A binder for the protein tyrosine phosphatase from Chloroflexota faced an awkward chemical problem. The site consisted mostly of loops, with a short stretch of helix, and it mixed leucines with serines, arginines and exposed backbone. Polar groups like these are already well served by water, so a binder must repay the cost of displacing it. All structures and binding effects described here were computed, and none was measured.

Target sequence: MKRTVLFVCTGNYYRSRYAELLFNAMQVKGWQATSRGLALSSRNRGSIWPPVLERLQQCGFTTPDELPLPRTLCEADLAQATLVIALNEPEHRPLMQQRFPAWADRIAYWQVPDTDVLEPEPAFQRIEAGIAALQKELSGS

The starting design was a helical minibinder of 92 residues: SLYEELLKMNAEEVLKFVAEEAEKYKKKARKVKTKKEKDELNDEVYAYTSVMMKFLNDQISNSPGPLSKKYTAILEFHLSQVEEIFDIIDAQ

Predicted starting complex, target first:
């Protein structure tokens, strides 16, 4: 029924989780977001990195009572999504090419590095800007 | 090493191994009483999970669609079992 935006990052614990939750909080009519990870980390405990929830609250949105654990990306997720966005092109394009070569050049890429390259505050700001632009684009459809 | 042992298994054998290890950890979880025991078991499960996650991610990356789906299901099962183990520990 609703069209899906699929956000993808590496661990499905931080960047793609924030993008998903923020997009859904915008309640864009006819759309929903989901997220997946290309390479999950066994070191991540729980559903989400706690600063992501703190940031969502700072933006004025309620946090979900419970979130699922990180989920790996599969072919069906890609086939079913209307729009697929991987959060960091240098990081995620190679992973997409390796695992889903038919898809790697067909999805959108943002430039939101993980904490090893970019501090969380500027990373959150890049995701927020991307979601706002996406909301404007999809709301006008 | 555990990783090397897992490489000798097919997907059905990996699933069986994950299920058996989960039951072993659940039994251990029912026996822990002190904070030290709980912390030590958490660390043990963490170490085990690190190996399983690496193995499963490698298999998912190298498997065709149906087999990749099978390993994805095993990963999800594994994660659900880990949650159950921690729930048992917390309940002690």

## Step 1: M53D

The first edit replaced Met53, in the binder's third helix, with aspartate. The starting design could not be placed reliably on the target, so the methionine had no contacts to assign. M53D was predicted to outperform the start by a wide margin, and it became the running best.

Asp53 lay against target Ser41 and Ser42, hydrogen bonding to both the backbone and the side chain of Ser42. A short carboxylate can accept bonds from an amide and a hydroxyl together, which methionine cannot do well, and this probably anchored the binder on the loop.

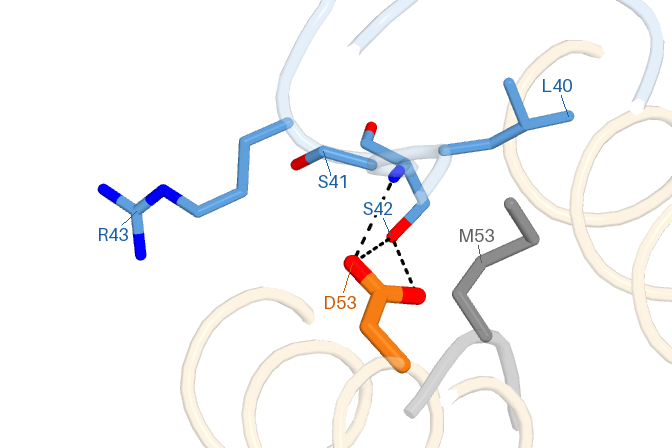
M53D beside target Leu40, Ser41, Ser42 and Arg43, with the old side chain in gray, the new one in orange and target residues in blue. Dashes in these pictures mark polar contacts in a single prediction; the text follows the consensus of the predictions, so the two can differ.

## Step 2: D53G

D53G removed the side chain that had just been set against target Ser41 and Ser42. The result for predicted engagement of the target was a large loss, and Asp53 stayed.

Gly53 made no lasting contact. In the fourth helix, binder Val82 also came away from target Ser42, and binder Glu83 stopped resting against target Arg45. The aspartate seemed to seat more of the interface than its own corner, although glycine may also have loosened the helix.

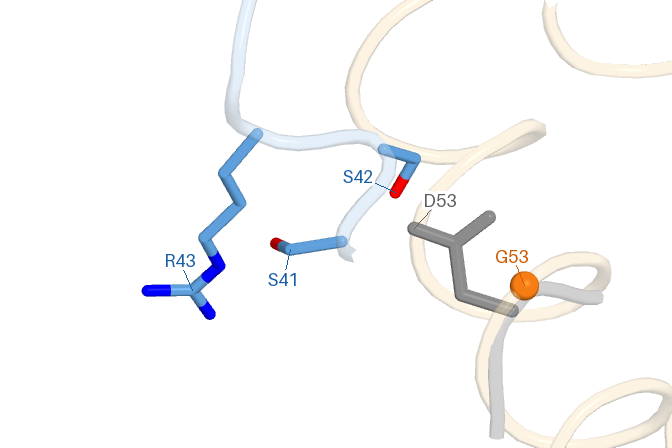
D53G with target Ser41, Ser42 and Arg43.

## Step 3: I60E

Binder Ile60, farther along the third helix, only grazed target Arg99. Given I60E, the binder was expected to bind far more weakly, and the edit was discarded.

Yet Glu60 formed a salt bridge with Arg99 and leaned on target Thr72, while binder Asp53 added a hydrogen bond to target Ser41. These contacts did not explain the loss. Possibly, stripping water from a charge at this position cost more than the bridge returned.

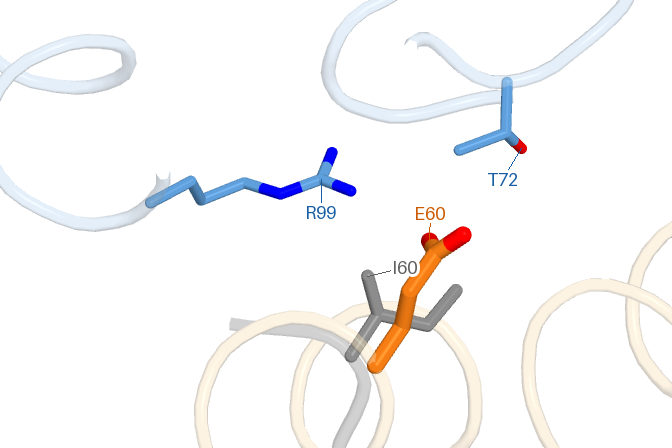
I60E with target Thr72 and Arg99.

## Step 4: E83N

Binder Glu83, in the fourth helix, lay against target Arg45 and Leu69, with a salt bridge to the arginine and a hydrogen bond to the backbone of target Gly46. E83N brought a gain in predicted affinity and was carried forward.

Asn83 kept only the bond to Gly46. Elsewhere, binder His78 formed a hydrogen bond with target Ser42, and binder Leu79 met target Ser41. A shorter, neutral side chain may have supplied the backbone bond at less cost while letting the helix settle against the serines.

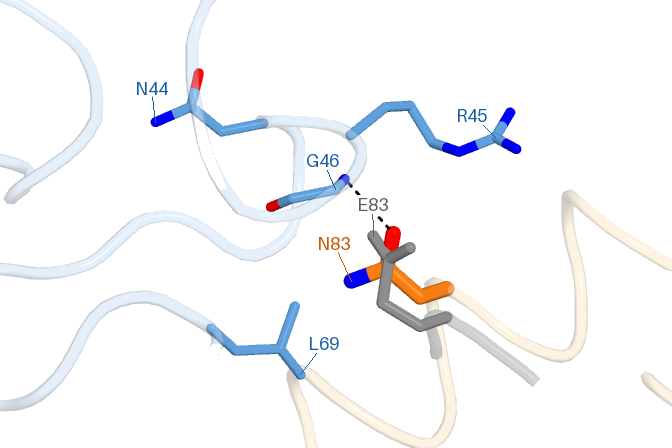
E83N with target Asn44, Arg45, Gly46 and Leu69.

## Step 5: N57Y/V82I/D90E

Three binder residues changed together. Asn57 had touched target Ala39 and hydrogen bonded to the backbone of target Leu40, Val82 had rested on target Ser42, and Asp90 had paired with target Arg45. The variant fell far short of the running best in the predictions and was dropped.

Ile82 and Glu90 preserved their predecessors' contacts, but Tyr57 kept only Ala39. The new contacts of binder His78 and Leu79 disappeared, while binder Thr49, Ile60 and Glu76 gained some. The missing bond to Leu40 was a plausible cause, though no edit could be blamed individually.

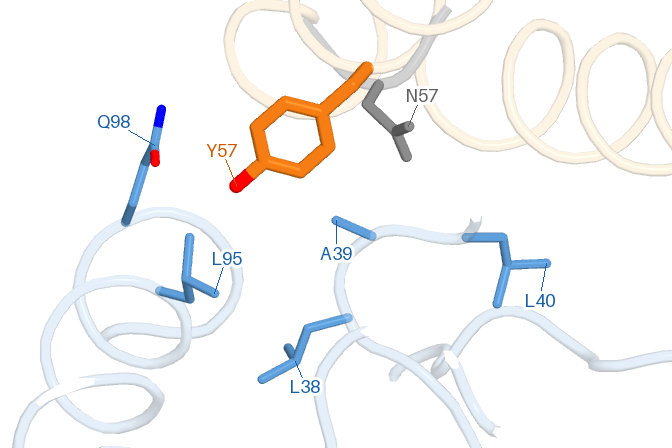
N57Y with target Leu38, Ala39, Leu40, Leu95 and Gln98.

## Step 6: A47K/S50D/A91S

Binder Ala47 and Ser50, in the third helix, and Ala91, in the fourth, had no persistent contact with the target. Changing all three improved modelled engagement, and this variant became the running best.

Asp50 formed a salt bridge with target Arg43, whereas Lys47 and Ser91 remained out of contact. Binder Thr49 acquired a hydrogen bond to target Ser42 as binder His78 lost its own. The charge pair was the most visible explanation, but the gain belonged to the set.

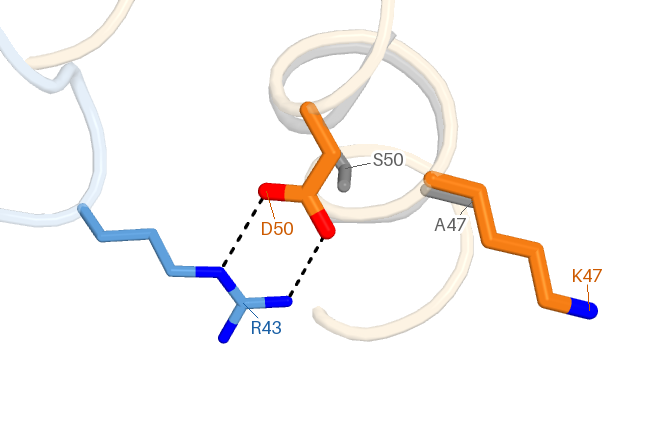
S50D and A47K with target Arg43.

## Step 7: T49N

Binder Thr49 now hydrogen bonded to target Ser42. With T49N, the binder was expected to hold the target much less well, so threonine was retained.

Asn49 still bonded to Ser42 and also pressed against it, and binder Leu79 gained contact with target Leu69 and Pro70. The contacts offered no clear reason for the loss. Threonine's compact hydroxyl may simply have suited the space better than a longer amide.

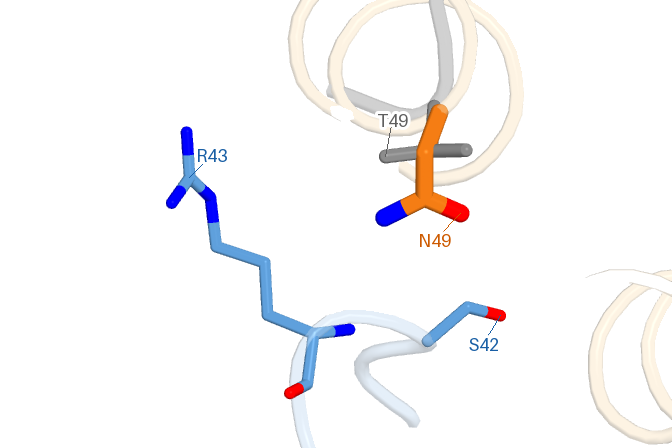
T49N with target Ser42 and Arg43.

## Step 8: D53G

D53G was tried again, now in a binder carrying Asn83 and Asp50, where Asp53 still held target Ser41 and Ser42. Predicted affinity fell, though less steeply than in step 2, and the running best stood.

Gly53 only brushed Ser42. Binder Thr49 now bonded to that serine through its backbone instead of its side chain, while binder Ser61 left target Arg99 and binder Val82 left Ser42. The intervening edits perhaps cushioned the loss without replacing the aspartate.

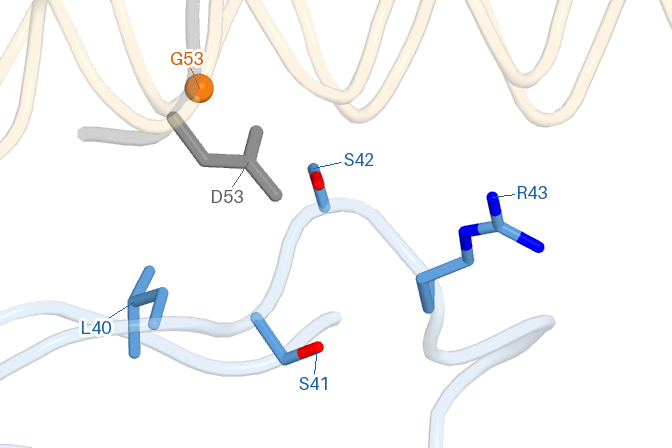
D53G with target Leu40, Ser41, Ser42 and Arg43.

## Step 9: E76I

Binder Glu76, in the fourth helix, hydrogen bonded to the backbone of target Thr72. E76I was computed to underperform the running best badly and was not kept.

Ile76 had no stable contact with the target. A hydrocarbon side chain cannot accept a hydrogen bond, so the edit probably removed a tether to this second loop and offered no packing in exchange.

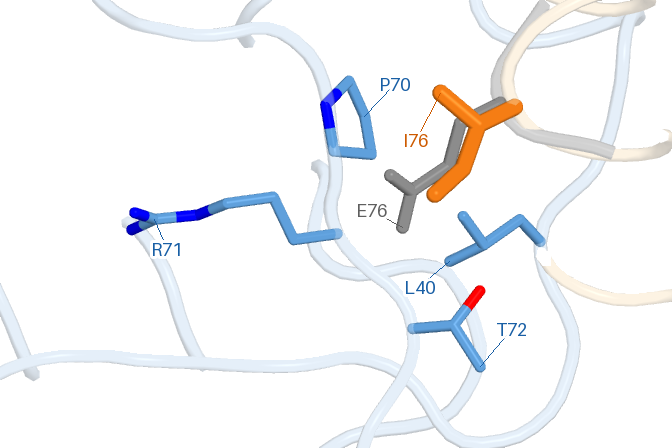
E76I with target Leu40, Pro70, Arg71 and Thr72.

## Step 10: Y46F

Binder Tyr46, in the third helix, lay against target Arg43. Removing its hydroxyl with Y46F left modelled engagement essentially unchanged, and the running best kept tyrosine.

Phe46 met Arg43 as well. Either aromatic ring can lie against an arginine side chain, and the hydroxyl apparently added little.

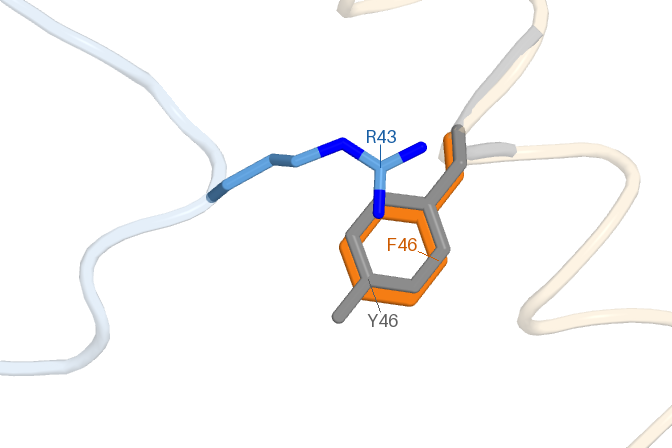
Y46F with target Arg43.

## Step 11: L75Y

Binder Leu75, in the fourth helix, made a nonpolar contact with target Leu40. A binder given L75Y was expected to bind far worse, and leucine stayed.

Tyr75 still touched Leu40 and added a hydrogen bond to its backbone, while binder Thr49 gained packing against target Ser42. Nothing in these contacts accounted for the loss, although a large, rigid ring may have fitted poorly where leucine met leucine.

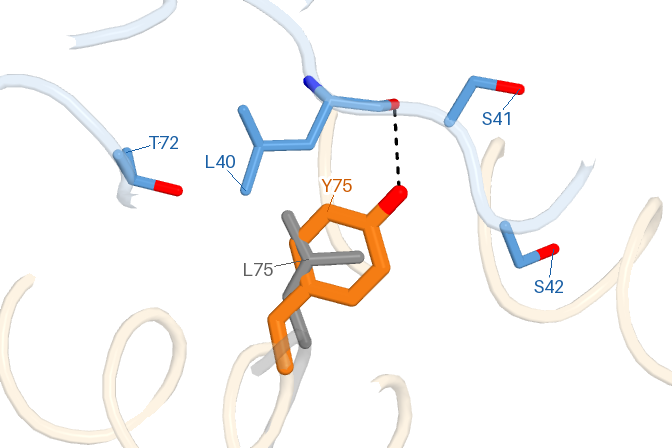
L75Y with target Leu40, Ser41, Ser42 and Thr72.

## Step 12: D50L/N57Y/I60L

These edits all fell in the binder's third helix. Asp50 had paired with target Arg43, Asn57 had held target Ala39 and the Leu40 backbone, and Ile60 had grazed target Thr72 and Arg99. The set lowered predicted affinity and was discarded.

Leu50 scarcely reached Arg43, and Leu60 behaved much like isoleucine. Tyr57 again lacked the Leu40 bond, though it reached target Arg99 and hydrogen bonded to target Gln98. Binder His78 replaced Thr49 at target Ser42, and binder Asp53 left target Ser41. Losing the salt bridge or the backbone bond could each have mattered.

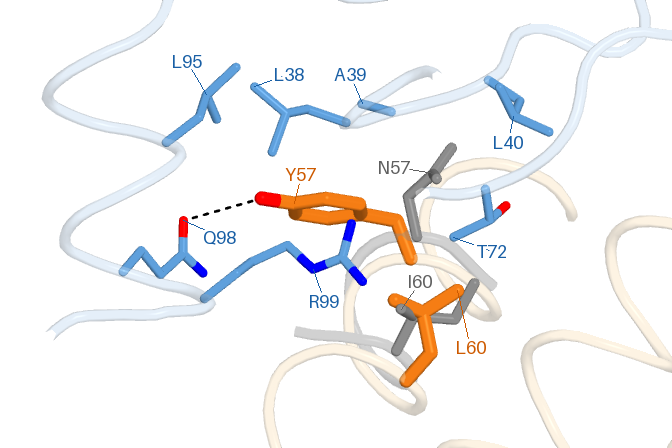
N57Y and I60L with target residues including Ala39, Leu40, Thr72, Gln98 and Arg99.

## Step 13: N62S

Binder Asn62, in the third helix, made only glancing contact with target Gln98. N62S roughly matched the running best in the predictions and was not adopted.

Ser62 had no regular partner on the target. So marginal a contact had probably contributed little in the first place.

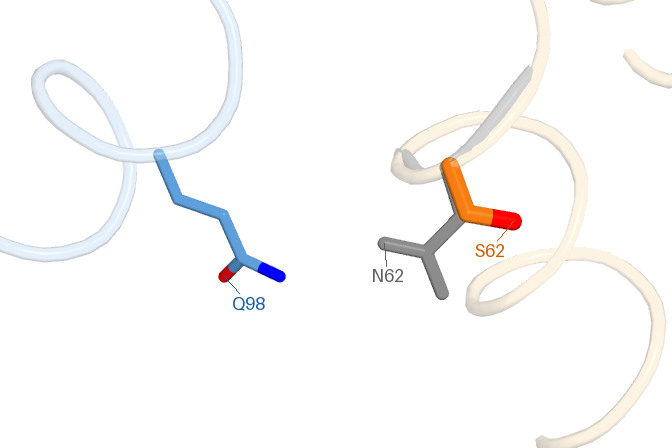
N62S with target Gln98.

## Step 14: I60Y

I60Y put an aromatic ring where binder Ile60 had lightly touched target Thr72 and Arg99. Predicted engagement was about the same, and isoleucine remained.

Tyr60 spread across target Thr72, Leu73, Arg99 and Phe100 and hydrogen bonded to the Leu73 backbone, while binder Ser61 gained a bond to Arg99. Why this broader contact earned nothing was unclear. Taken with step 3, it suggested that the position tolerated neutral bulk better than a negative charge.

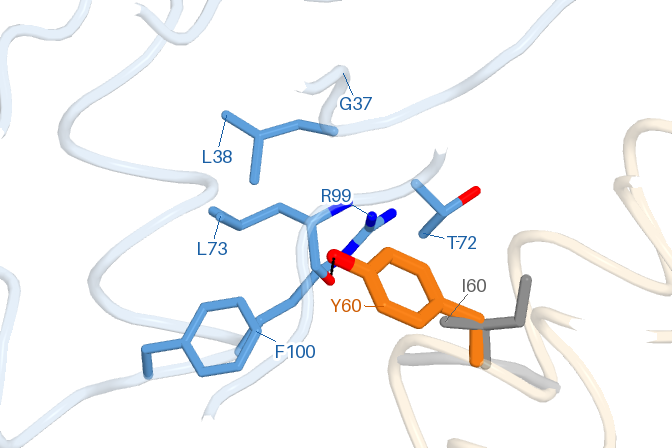
I60Y with target residues including Thr72, Leu73, Arg99 and Phe100.

## Step 15: D53L/S61T/S80G

Before these edits, binder Asp53 held target Ser41 and Ser42, binder Ser61 rested on target Arg99, and binder Ser80 just reached target Leu69. With all three changed, the binder was expected to bind much more weakly, and none was kept.

Leu53 touched Ser42 but made no hydrogen bonds. Thr61 shifted to target Gln98, Gly80 still skimmed Leu69, and binder Val82 lost Ser42. Leucine resembles aspartate in shape but lacks its oxygens, so the earlier steps made position 53 the likeliest cause, although the other edits may have contributed.

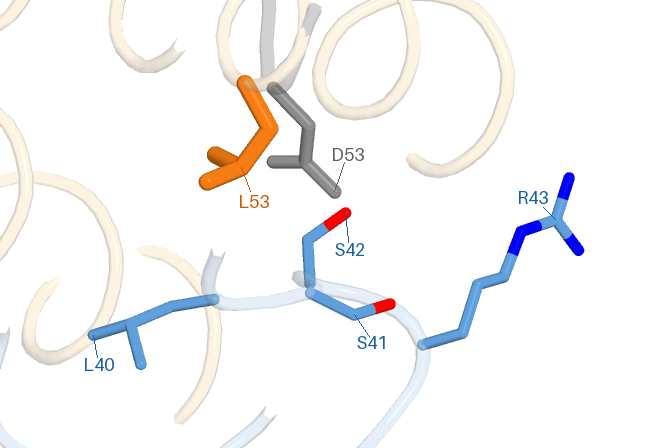
D53L with target Leu40, Ser41, Ser42 and Arg43.

## Step 16: D53Y

D53Y exchanged the binder's carboxylate at target Ser41 and Ser42 for a phenol. Predicted affinity dropped sharply, and the running best was unchanged.

As with the starting design, no dependable binding arrangement emerged, so no new contacts could be read. Tyrosine can hydrogen bond, but its hydroxyl probably lay too far from the helix to stand in for aspartate.

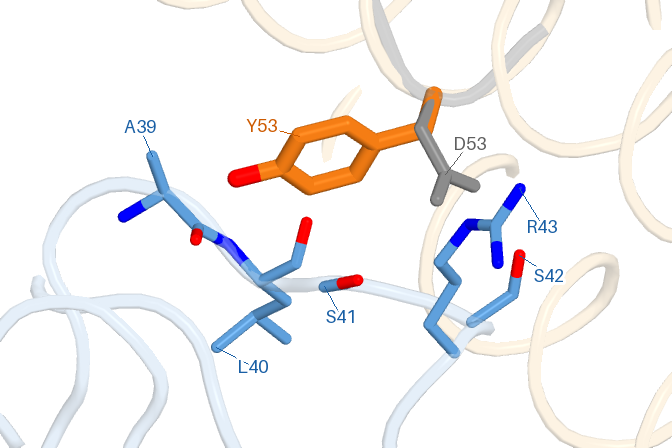
D53Y laid onto the earlier design's pose, with target Ala39, Leu40, Ser41, Ser42 and Arg43.

## Step 17: N57Q

N57Q lengthened the binder amide that touched target Ala39 and bonded to the backbone of target Leu40. It was predicted to underperform the running best, so asparagine stayed.

Gln57 kept both interactions. Binder Thr49 and His78 gained contacts with target Ser42, but binder Ser61 came off target Arg99. The extra methylene may have shifted the helix or made the same bond costlier to hold in place.

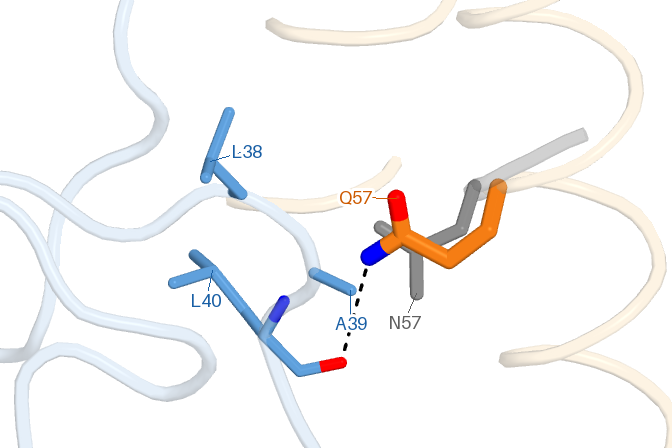
N57Q with target Leu38, Ala39 and Leu40.

## Step 18: D50W

Binder Asp50 formed the salt bridge with target Arg43. D50W weakened modelled engagement and was set aside.

Trp50 lay against Arg43, and binder Asp53 took up the salt bridge. At target Ser42, binder His78 again replaced Thr49. This single edit suggested that Arg43 was better served by a carboxylate at position 50 than by a large ring, in keeping with steps 6 and 12.

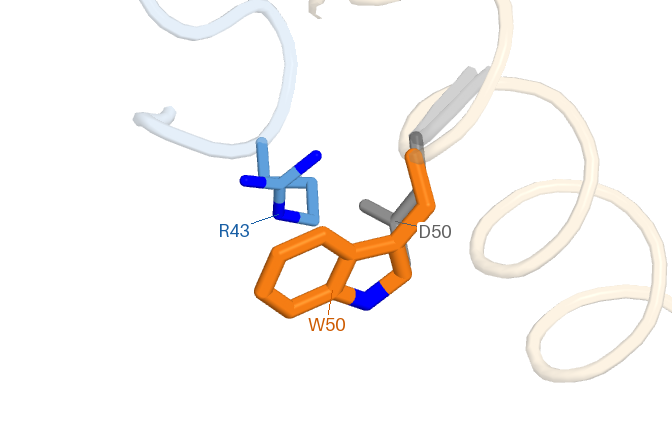
D50W with target Arg43.

## The resulting design

The best design overall was the one from step 6, carrying A47K/S50D/M53D/E83N/A91S. It was predicted to bind far better than the start, with a confidently modelled interface.

Final sequence: SLYEELLKMNAEEVLKFVAEEAEKYKKKARKVKTKKEKDELNDEVYKYTDVMDKFLNDQISNSPGPLSKKYTAILEFHLSQVNEIFDIIDSQ

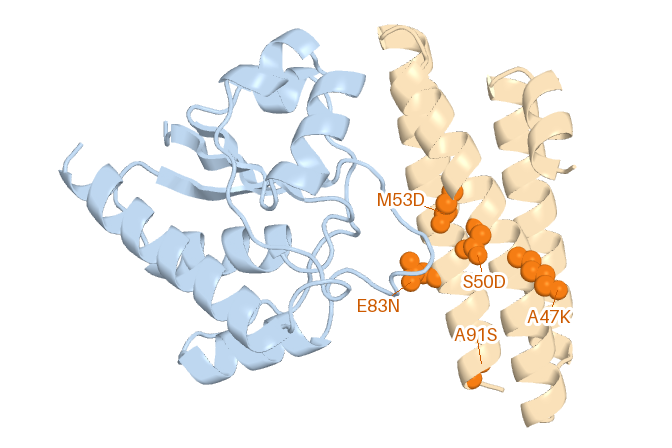
The whole final complex, with the target in pale blue, the binder in pale orange and the side chains that differ from the start as orange spheres.

## What the predictions favored

The predictions favored short polar side chains along the binder's third helix, facing the target loop from Ala39 to Arg43. Asp53 at target Ser41 and Ser42 was central. It was supported by Thr49 at Ser42, Asn57 at the Leu40 backbone and Asp50 at Arg43. Position 46 accepted either tyrosine or phenylalanine against Arg43.

On the fourth helix, they favored Leu75 against target Leu40, Glu76 at the backbone of target Thr72 and neutral Asn83 at the backbone of target Gly46. Binder Leu79 and Val82 also rested on the main loop, and Phe86, Asp87 and Asp90 met target Arg45, though none was tested alone. Toward target Gln98 and Arg99, binder positions 60 and 62 allowed some neutral variation without benefit.

The changes to avoid were replacing Asp53, lengthening the polar side chains at 49 and 57, and putting tryptophan at 50, glutamate at 60, tyrosine at 75 or isoleucine at 76. Extra contacts, even salt bridges, did not reliably raise predicted affinity. The predictions favored polar groups of just the length needed to reach the loop's hydroxyls and backbone.